Substitutions in a minibinder against a Bacteroidota 3-keto-disaccharide hydrolase domain-containing protein

The target was a 3-keto-disaccharide hydrolase domain-containing protein from Bacteroidota: MKNRPFVKYIALNFFLFSCFTVHAQTVIEPDLAKLFKSGSIKTYNRTATLTESGERKNVIHLDEKPDSGVAWLDGVAFSEGTIEFDLKGRNVMQKSFVGFAFHGHDDKTYDAVYFRPFNFKSTDTERKNHSVQYISLPANDWPKLRKEYPNQYEKPVNPVPEPDEWFHVKIVIEEKEVKVFVEHSDKPSLVVQQLSNQGNGKVGFWVGDQASGDFADLKIRKK

The starting binder was: MLSKEILEEMNSMVEDLYIEYGAGTGSYAFFLKEFIKKANEILKENGEEPISDEEAEKIFIRYS

Co-folded model of the target and the binder:
Amino acid sequence: MKNRPFVKYIALNFFLFSCFTVHAQTVIEPDLAKLFKSGSIKTYNRTATLTESGERKNVIHLDEKPDSGVAWLDGVAFSEGTIEFDLKGRNVMQKSFVGFAFHGHDDKTYDAVYFRPFNFKSTDTERKNHSVQYISLPANDWPKLRKEYPNQYEKPVNPVPEPDEWFHVKIVIEEKEVKVFVEHSDKPSLVVQQLSNQGNGKVGFWVGDQASGDFADLKIRKK
Amino acid sequence: MLSKEILEEMNSMVEDLYIEYGAGTGSYAFFLKEFIKKANEILKENGEEPISDEEAEKIFIRYS
């Protein structure tokens, strides 16, 4: 009466080597002069030059042309993390659209954040609200976003940079959220959810229609 | 002084022009020229006099 065979499973006492995957951020400070001299800055619809601005060396200048243009950084891919650089536009009405493209797949398929410095100090609230812009090309350019989602993909900048001077830009991209900071502020000027289905791709300096721009001191922290 | 309703129609038309032709594919001069034509059509349909090219450009810049 009553005999249960005891089946003894040897529990594999694998304390999982929890490889604590230390998520080491990869910090890249691309040497823009080396990238330029090696032909690793691949432009679309622009001529890039390596120049100086005051005491600032190793400035990438994009000339003004009709339509937008991009200076892609060959061999630099990005998914999530932080992008920082210094940027200089012009206080010239409708000739200063300057920013950064990311998650690029070709010259016409990318997300971007850009600024309109000629609007930074406007006393016209409508123009001031057109100061920093997110786009996701080709499907979501500024006119569609403005029409369908007023005041969601563009904002005034805060603090307000001088329109003709260098200012600092930080873009934080995590879980499809894009946050844009200017002048080392701890508060973003723009917060959007990405509209693209892409989670990675090329990065580059961006200019809009009839705009030139100057770019320096790029730093990338990959998540 | 143009009514709020006319200005809103012009704003919508600026956006529609750029959607139709693509914001990154045309020159400023092309879009301004198309805007001036359509803005004066809007004014005529609303019983208003045409505006100067200079005044039309100010409206265009505000909404572009």

The structures and binding effects described here were all computed, not measured.

The first variant changed isoleucine 19 to valine in the binder's first helix, where the isoleucine lay against the target's Pro143 and Lys144. Placed in the starting design, the substitution appeared unfavorable to predicted binding. The complex could not be modelled with confidence, but valine is a carbon shorter and may have left that helical surface less well covered. The starting design remained the incumbent, the best design so far.

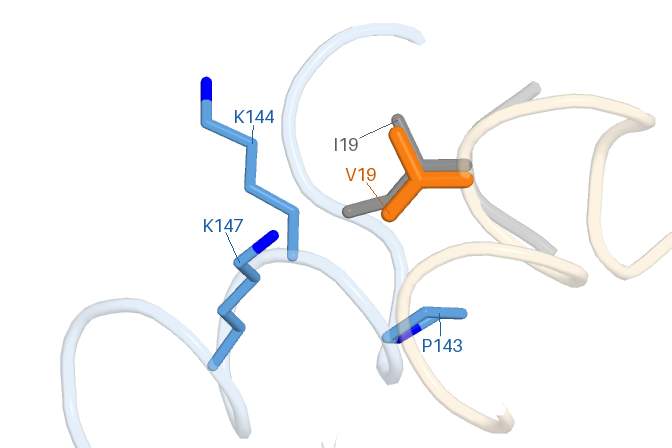
Isoleucine 19 (gray) to valine (orange), with the target's Pro143, Lys144 and Lys147 in blue. The close-ups each come from a single predicted structure, whose polar contacts are dashed; the text counts only contacts that most of the models share.

One turn earlier in the same helix came glutamate 15 to aspartate; the glutamate had rested against the target's Lys147. On this prediction, the substitution would weaken binding, and it was dropped. No reliable binding geometry emerged. Since the charge was unchanged, shorter reach or aspartate's lower helix propensity was the likelier cause.

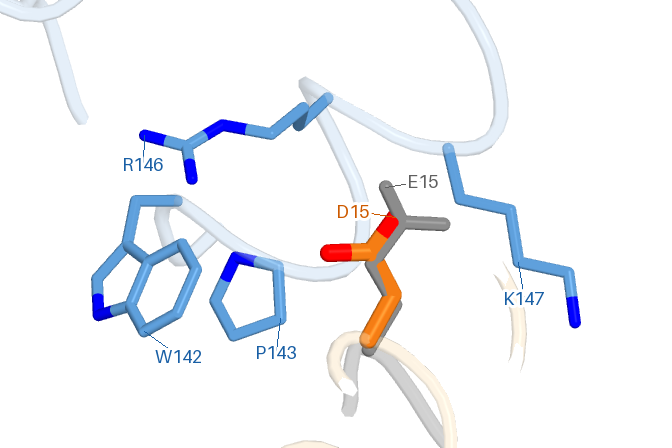
Glutamate 15 to aspartate, with the target's Trp142, Pro143, Arg146 and Lys147.

The next variant combined glycine 26 to histidine with arginine 62 to lysine. The glycine, in a binder loop, hydrogen bonded through its backbone to the target's Asp67, while the arginine, in the third helix, formed a salt bridge with the target's Asp124 and touched its Glu126. Predicted binding moved in neither direction, and the incumbent stayed. Lys62 kept both partners, suggesting that either cation could serve, whereas His26 lost the hydrogen bond and only grazed the target's Asp209. Neither substitution was tested alone.

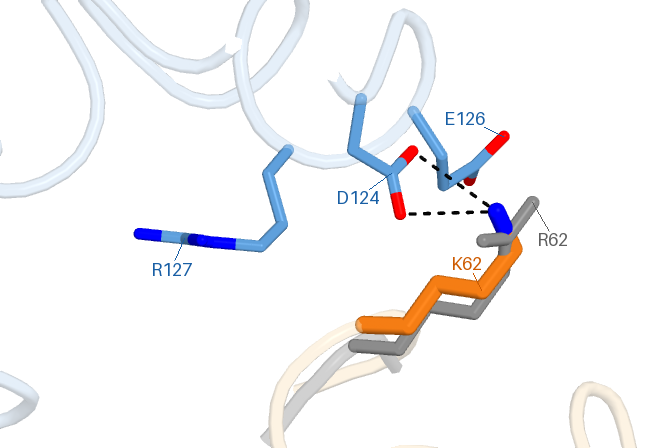
Arginine 62 to lysine, with the target's Asp124, Glu126 and Arg127.

Isoleucine 19 to tryptophan was then paired with alanine 23 to arginine. The isoleucine covered the target's Pro143 and Lys144, and the alanine, in the loop after the first helix, sat against the target's Asp141, Trp142 and Pro143. The pair seemed strongly unfavorable to modelled binding and was discarded. There was no trustworthy pose to inspect. Both new side chains were much larger and may have crowded the area around Pro143, though the blame could not be divided between them.

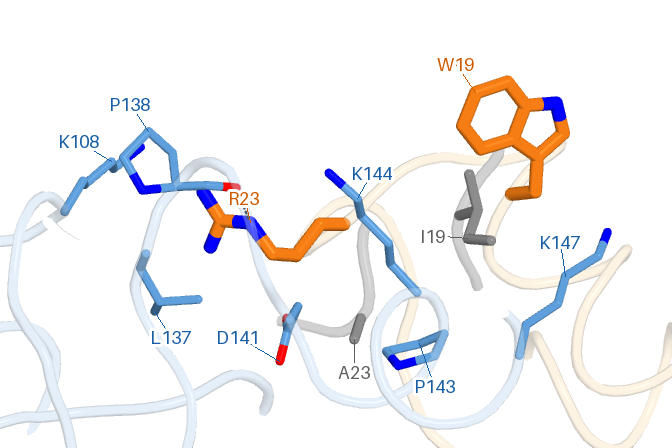
Alanine 23 to arginine and isoleucine 19 to tryptophan, with target residues including Asp141, Pro143, Lys144 and Lys147.

In the binder's third helix, isoleucine 61 to leucine altered a side chain that leaned on the target's Met93 and Gln94. By this prediction, binding would be essentially no different, so the incumbent was retained. Leucine met the same residues, which suggested that this target loop cared little where the side chain branched.

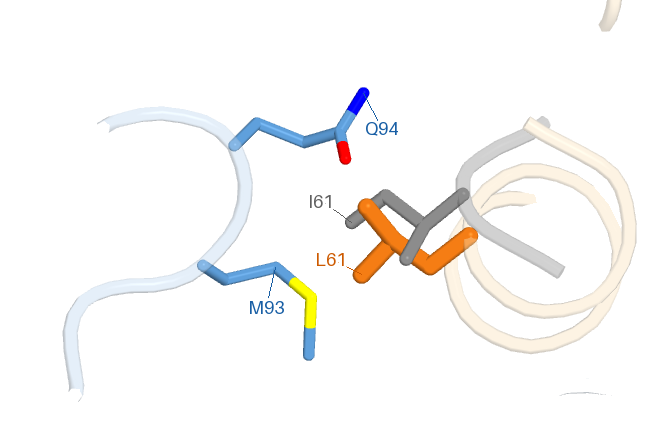
Isoleucine 61 to leucine, with the target's Met93 and Gln94.

Glycine 24 to arginine changed a binder loop residue that only brushed the target's Asp67 and Ser68. Predicted binding went up, and this variant became the incumbent. Arg24 formed a salt bridge with the target's Asp141, while the binder's Ala23 lost its contact with the target's Trp142. The new ion pair, made from a position that had offered little, probably outweighed the lost packing.

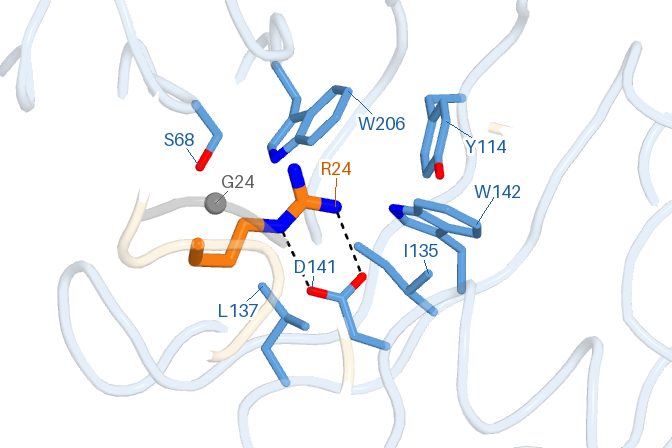
Glycine 24 to arginine, with target residues including Ser68, Leu137, Asp141, Trp142 and Trp206.

At the binder's C terminus came serine 64 to tryptophan. In the incumbent, the serine hydrogen bonded to the target's Gln94, made a backbone hydrogen bond to its Arg116 and lay against its Trp142. The substitution looked highly unfavorable to predicted binding and was not kept. The binder could not be placed reliably. A bulky indole may not have fitted where a small hydroxyl had, or reproduced its hydrogen bonding.

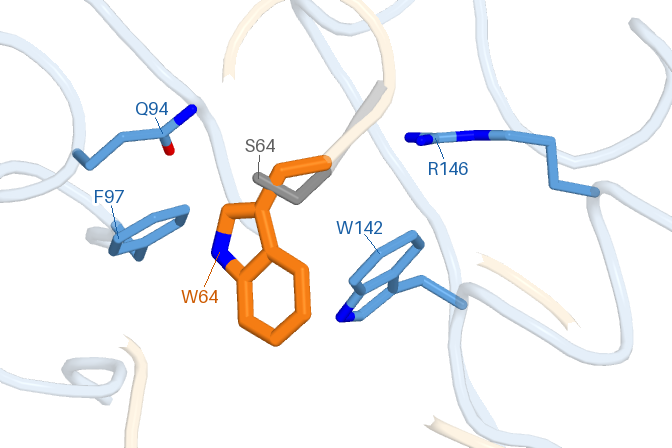
Serine 64 to tryptophan, with the target's Gln94, Phe97, Trp142 and Arg146.

Tyrosine 63 to phenylalanine removed the hydroxyl from a third-helix residue that touched the target's Glu126 and hydrogen bonded through its backbone to the target's Arg146. As modelled, binding would be about as strong as before, and the tyrosine stayed. Phenylalanine preserved both interactions, so the hydroxyl was apparently dispensable.

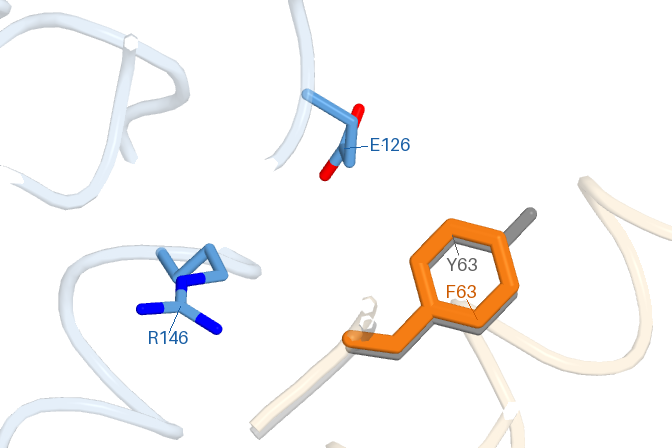
Tyrosine 63 to phenylalanine, with the target's Glu126 and Arg146.

Back in the first helix, aspartate 16 to glutamate lengthened a side chain that formed a salt bridge with the target's Lys147. Computed binding stayed level, and the incumbent was unchanged. Glutamate made the same bridge, presumably because the flexible lysine could meet a carboxylate at either distance.

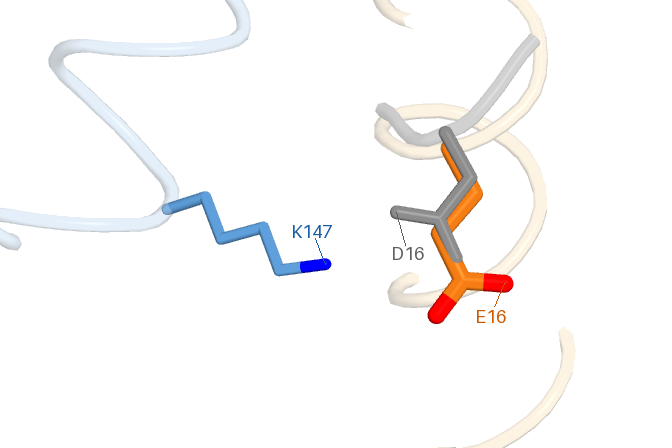
Aspartate 16 to glutamate, with the target's Lys147.

Glutamate 41 to lysine reversed a charge in the binder's second helix, at a position with no persistent contact with the target. It seemed inconsequential for predicted binding and was not carried forward. The lysine found no partner either, as would be expected away from the interface.

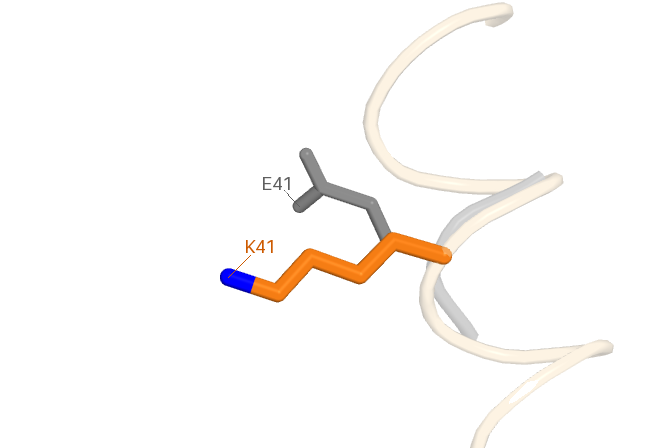
Glutamate 41 to lysine, with no target residue near enough to be drawn.

Arginine 24 to asparagine replaced the loop residue that paired with the target's Asp141. On this prediction, binding would be weaker, so the arginine remained. Asparagine still reached Asp141, but with a hydrogen bond in place of the salt bridge, and the binder's Ser64 lost its backbone hydrogen bond to the target's Arg116. A neutral amide was probably a poorer partner for the carboxylate, though the change at the terminus may also have mattered.

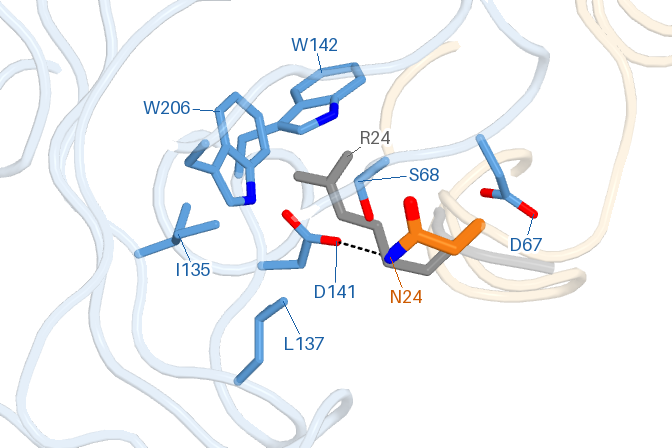
Arginine 24 to asparagine, with target residues including Asp67, Ser68, Asp141 and Trp142.

Another variant joined tyrosine 21 to valine with isoleucine 61 to glutamate. The tyrosine, in the first helix, had no lasting contact with the target, and the isoleucine lay on the target's Met93 and Gln94. Predicted binding rose, and both substitutions passed into the incumbent. Val21 likewise stayed clear of the target, while Glu61 packed against Met93 but no longer against Gln94. These contacts did not explain the gain, and neither substitution could be credited separately.

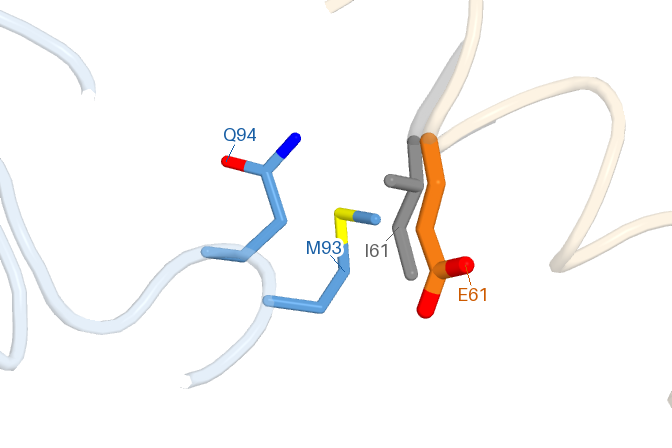
Isoleucine 61 to glutamate, with the target's Met93 and Gln94.

Tyrosine 18 to phenylalanine was tried together with arginine 24 to serine. The tyrosine, in the first helix, rested on the target's Trp142 and Pro143, and the arginine bridged to the target's Asp141. In the incumbent, the combination appeared very unfavorable to modelled binding, and it was set aside. Phe18 kept the ring's contacts, but Ser24 lost Asp141 and merely skimmed the target's Asp67. The missing salt bridge was the likelier cause, although a cost from removing the tyrosine hydroxyl could not be excluded.

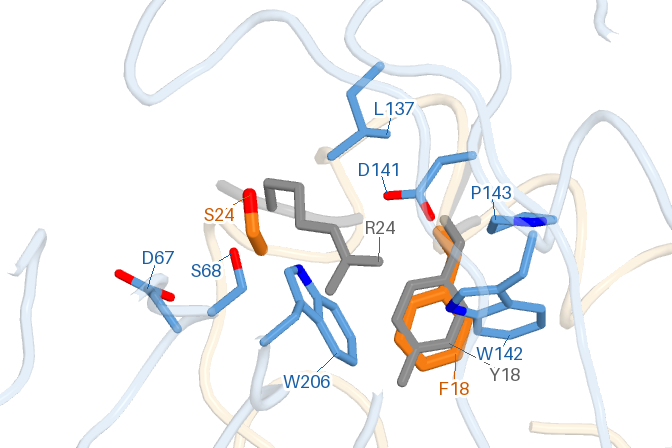
Arginine 24 to serine and tyrosine 18 to phenylalanine, with target residues including Asp67, Asp141, Trp142 and Pro143.

Arginine 24 to lysine put a different cation at the position that paired with the target's Asp141. The model indicated much weaker binding, and the incumbent stood. Lysine made no consistent contact with the target, and a hydrogen bond gained between the binder's Ser12 and the target's Lys147 did not compensate. Positive charge alone was evidently insufficient. Arginine's longer reach and planar guanidinium probably held Asp141 in a way that lysine could not, and that asparagine's amide had only partly imitated.

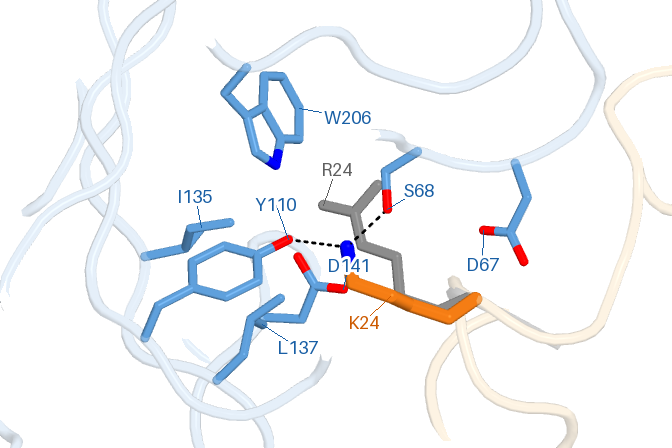
Arginine 24 to lysine, with target residues including Asp67, Leu137, Asp141 and Trp206.

Glutamate 15 to leucine changed a first-helix residue that, in the incumbent, lay against the target's Arg146 and Lys147. Predicted binding moved upward, and the substitution was kept. Leucine retained those contacts and added the target's Pro143. Despite its basic neighbours, the glutamate had made no salt bridge, so this site probably rewarded nonpolar packing against the proline ring and the aliphatic stems of arginine and lysine. That reading also fitted the poorer result with the shorter, charged aspartate.

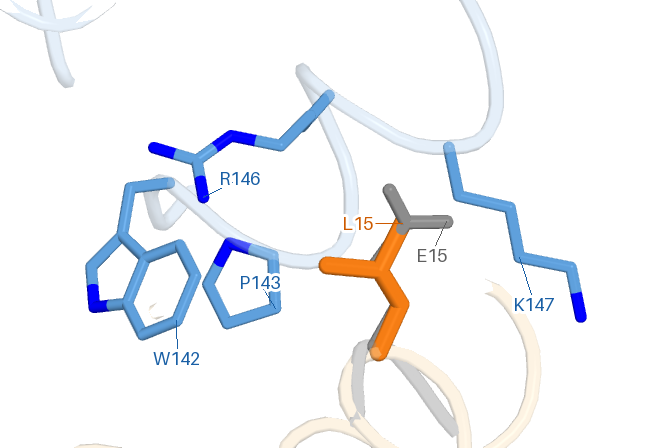
Glutamate 15 to leucine, with the target's Trp142, Pro143, Arg146 and Lys147.

That variant was the best overall, carrying glutamate 15 to leucine, tyrosine 21 to valine, glycine 24 to arginine and isoleucine 61 to glutamate. Its interface was modelled with confidence, and it ranked far above the starting design in predicted binding.

Its sequence was: MLSKEILEEMNSMVLDLYIEVGARTGSYAFFLKEFIKKANEILKENGEEPISDEEAEKIFERYS

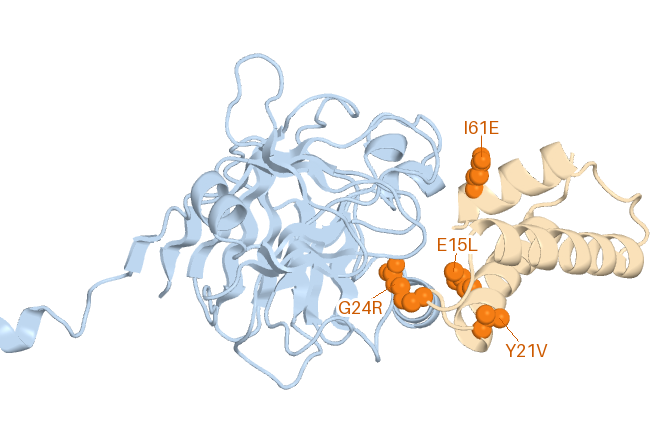
The whole final complex, with the target in pale blue, the binder in pale orange and the side chains that differ from the start as orange spheres.

Taken together, the predictions favored a binder that covered the target helix from Trp142 to Lys147 with well-fitted, largely nonpolar side chains. That meant leucine at binder position 15, an aromatic ring at 18, isoleucine at 19 and a small alanine at 23, with an acid of either length at 16 to pair with the target's Lys147. Beside that patch they favored arginine at 24, bridging to the target's Asp141, and nothing else tried there matched it.

At the other end of the binder, the best model had Glu61 lying on the target's Met93 and making a backbone hydrogen bond to its Gln94, which the binder's Tyr28 also touched. Glutamate there was favored only as tested, alongside Val21. The predictions also supported a cation at 62 for the target's Asp124, either tyrosine or phenylalanine at 63 against its Glu126, and a small, polar serine at 64 for its Gln94, with backbone hydrogen bonds from both 63 and 64 to the target's Arg146. They disfavored aspartate at binder position 15, valine at 19, added bulk at 19 and 23 together, tryptophan at 64, and giving up Arg24, even for lysine.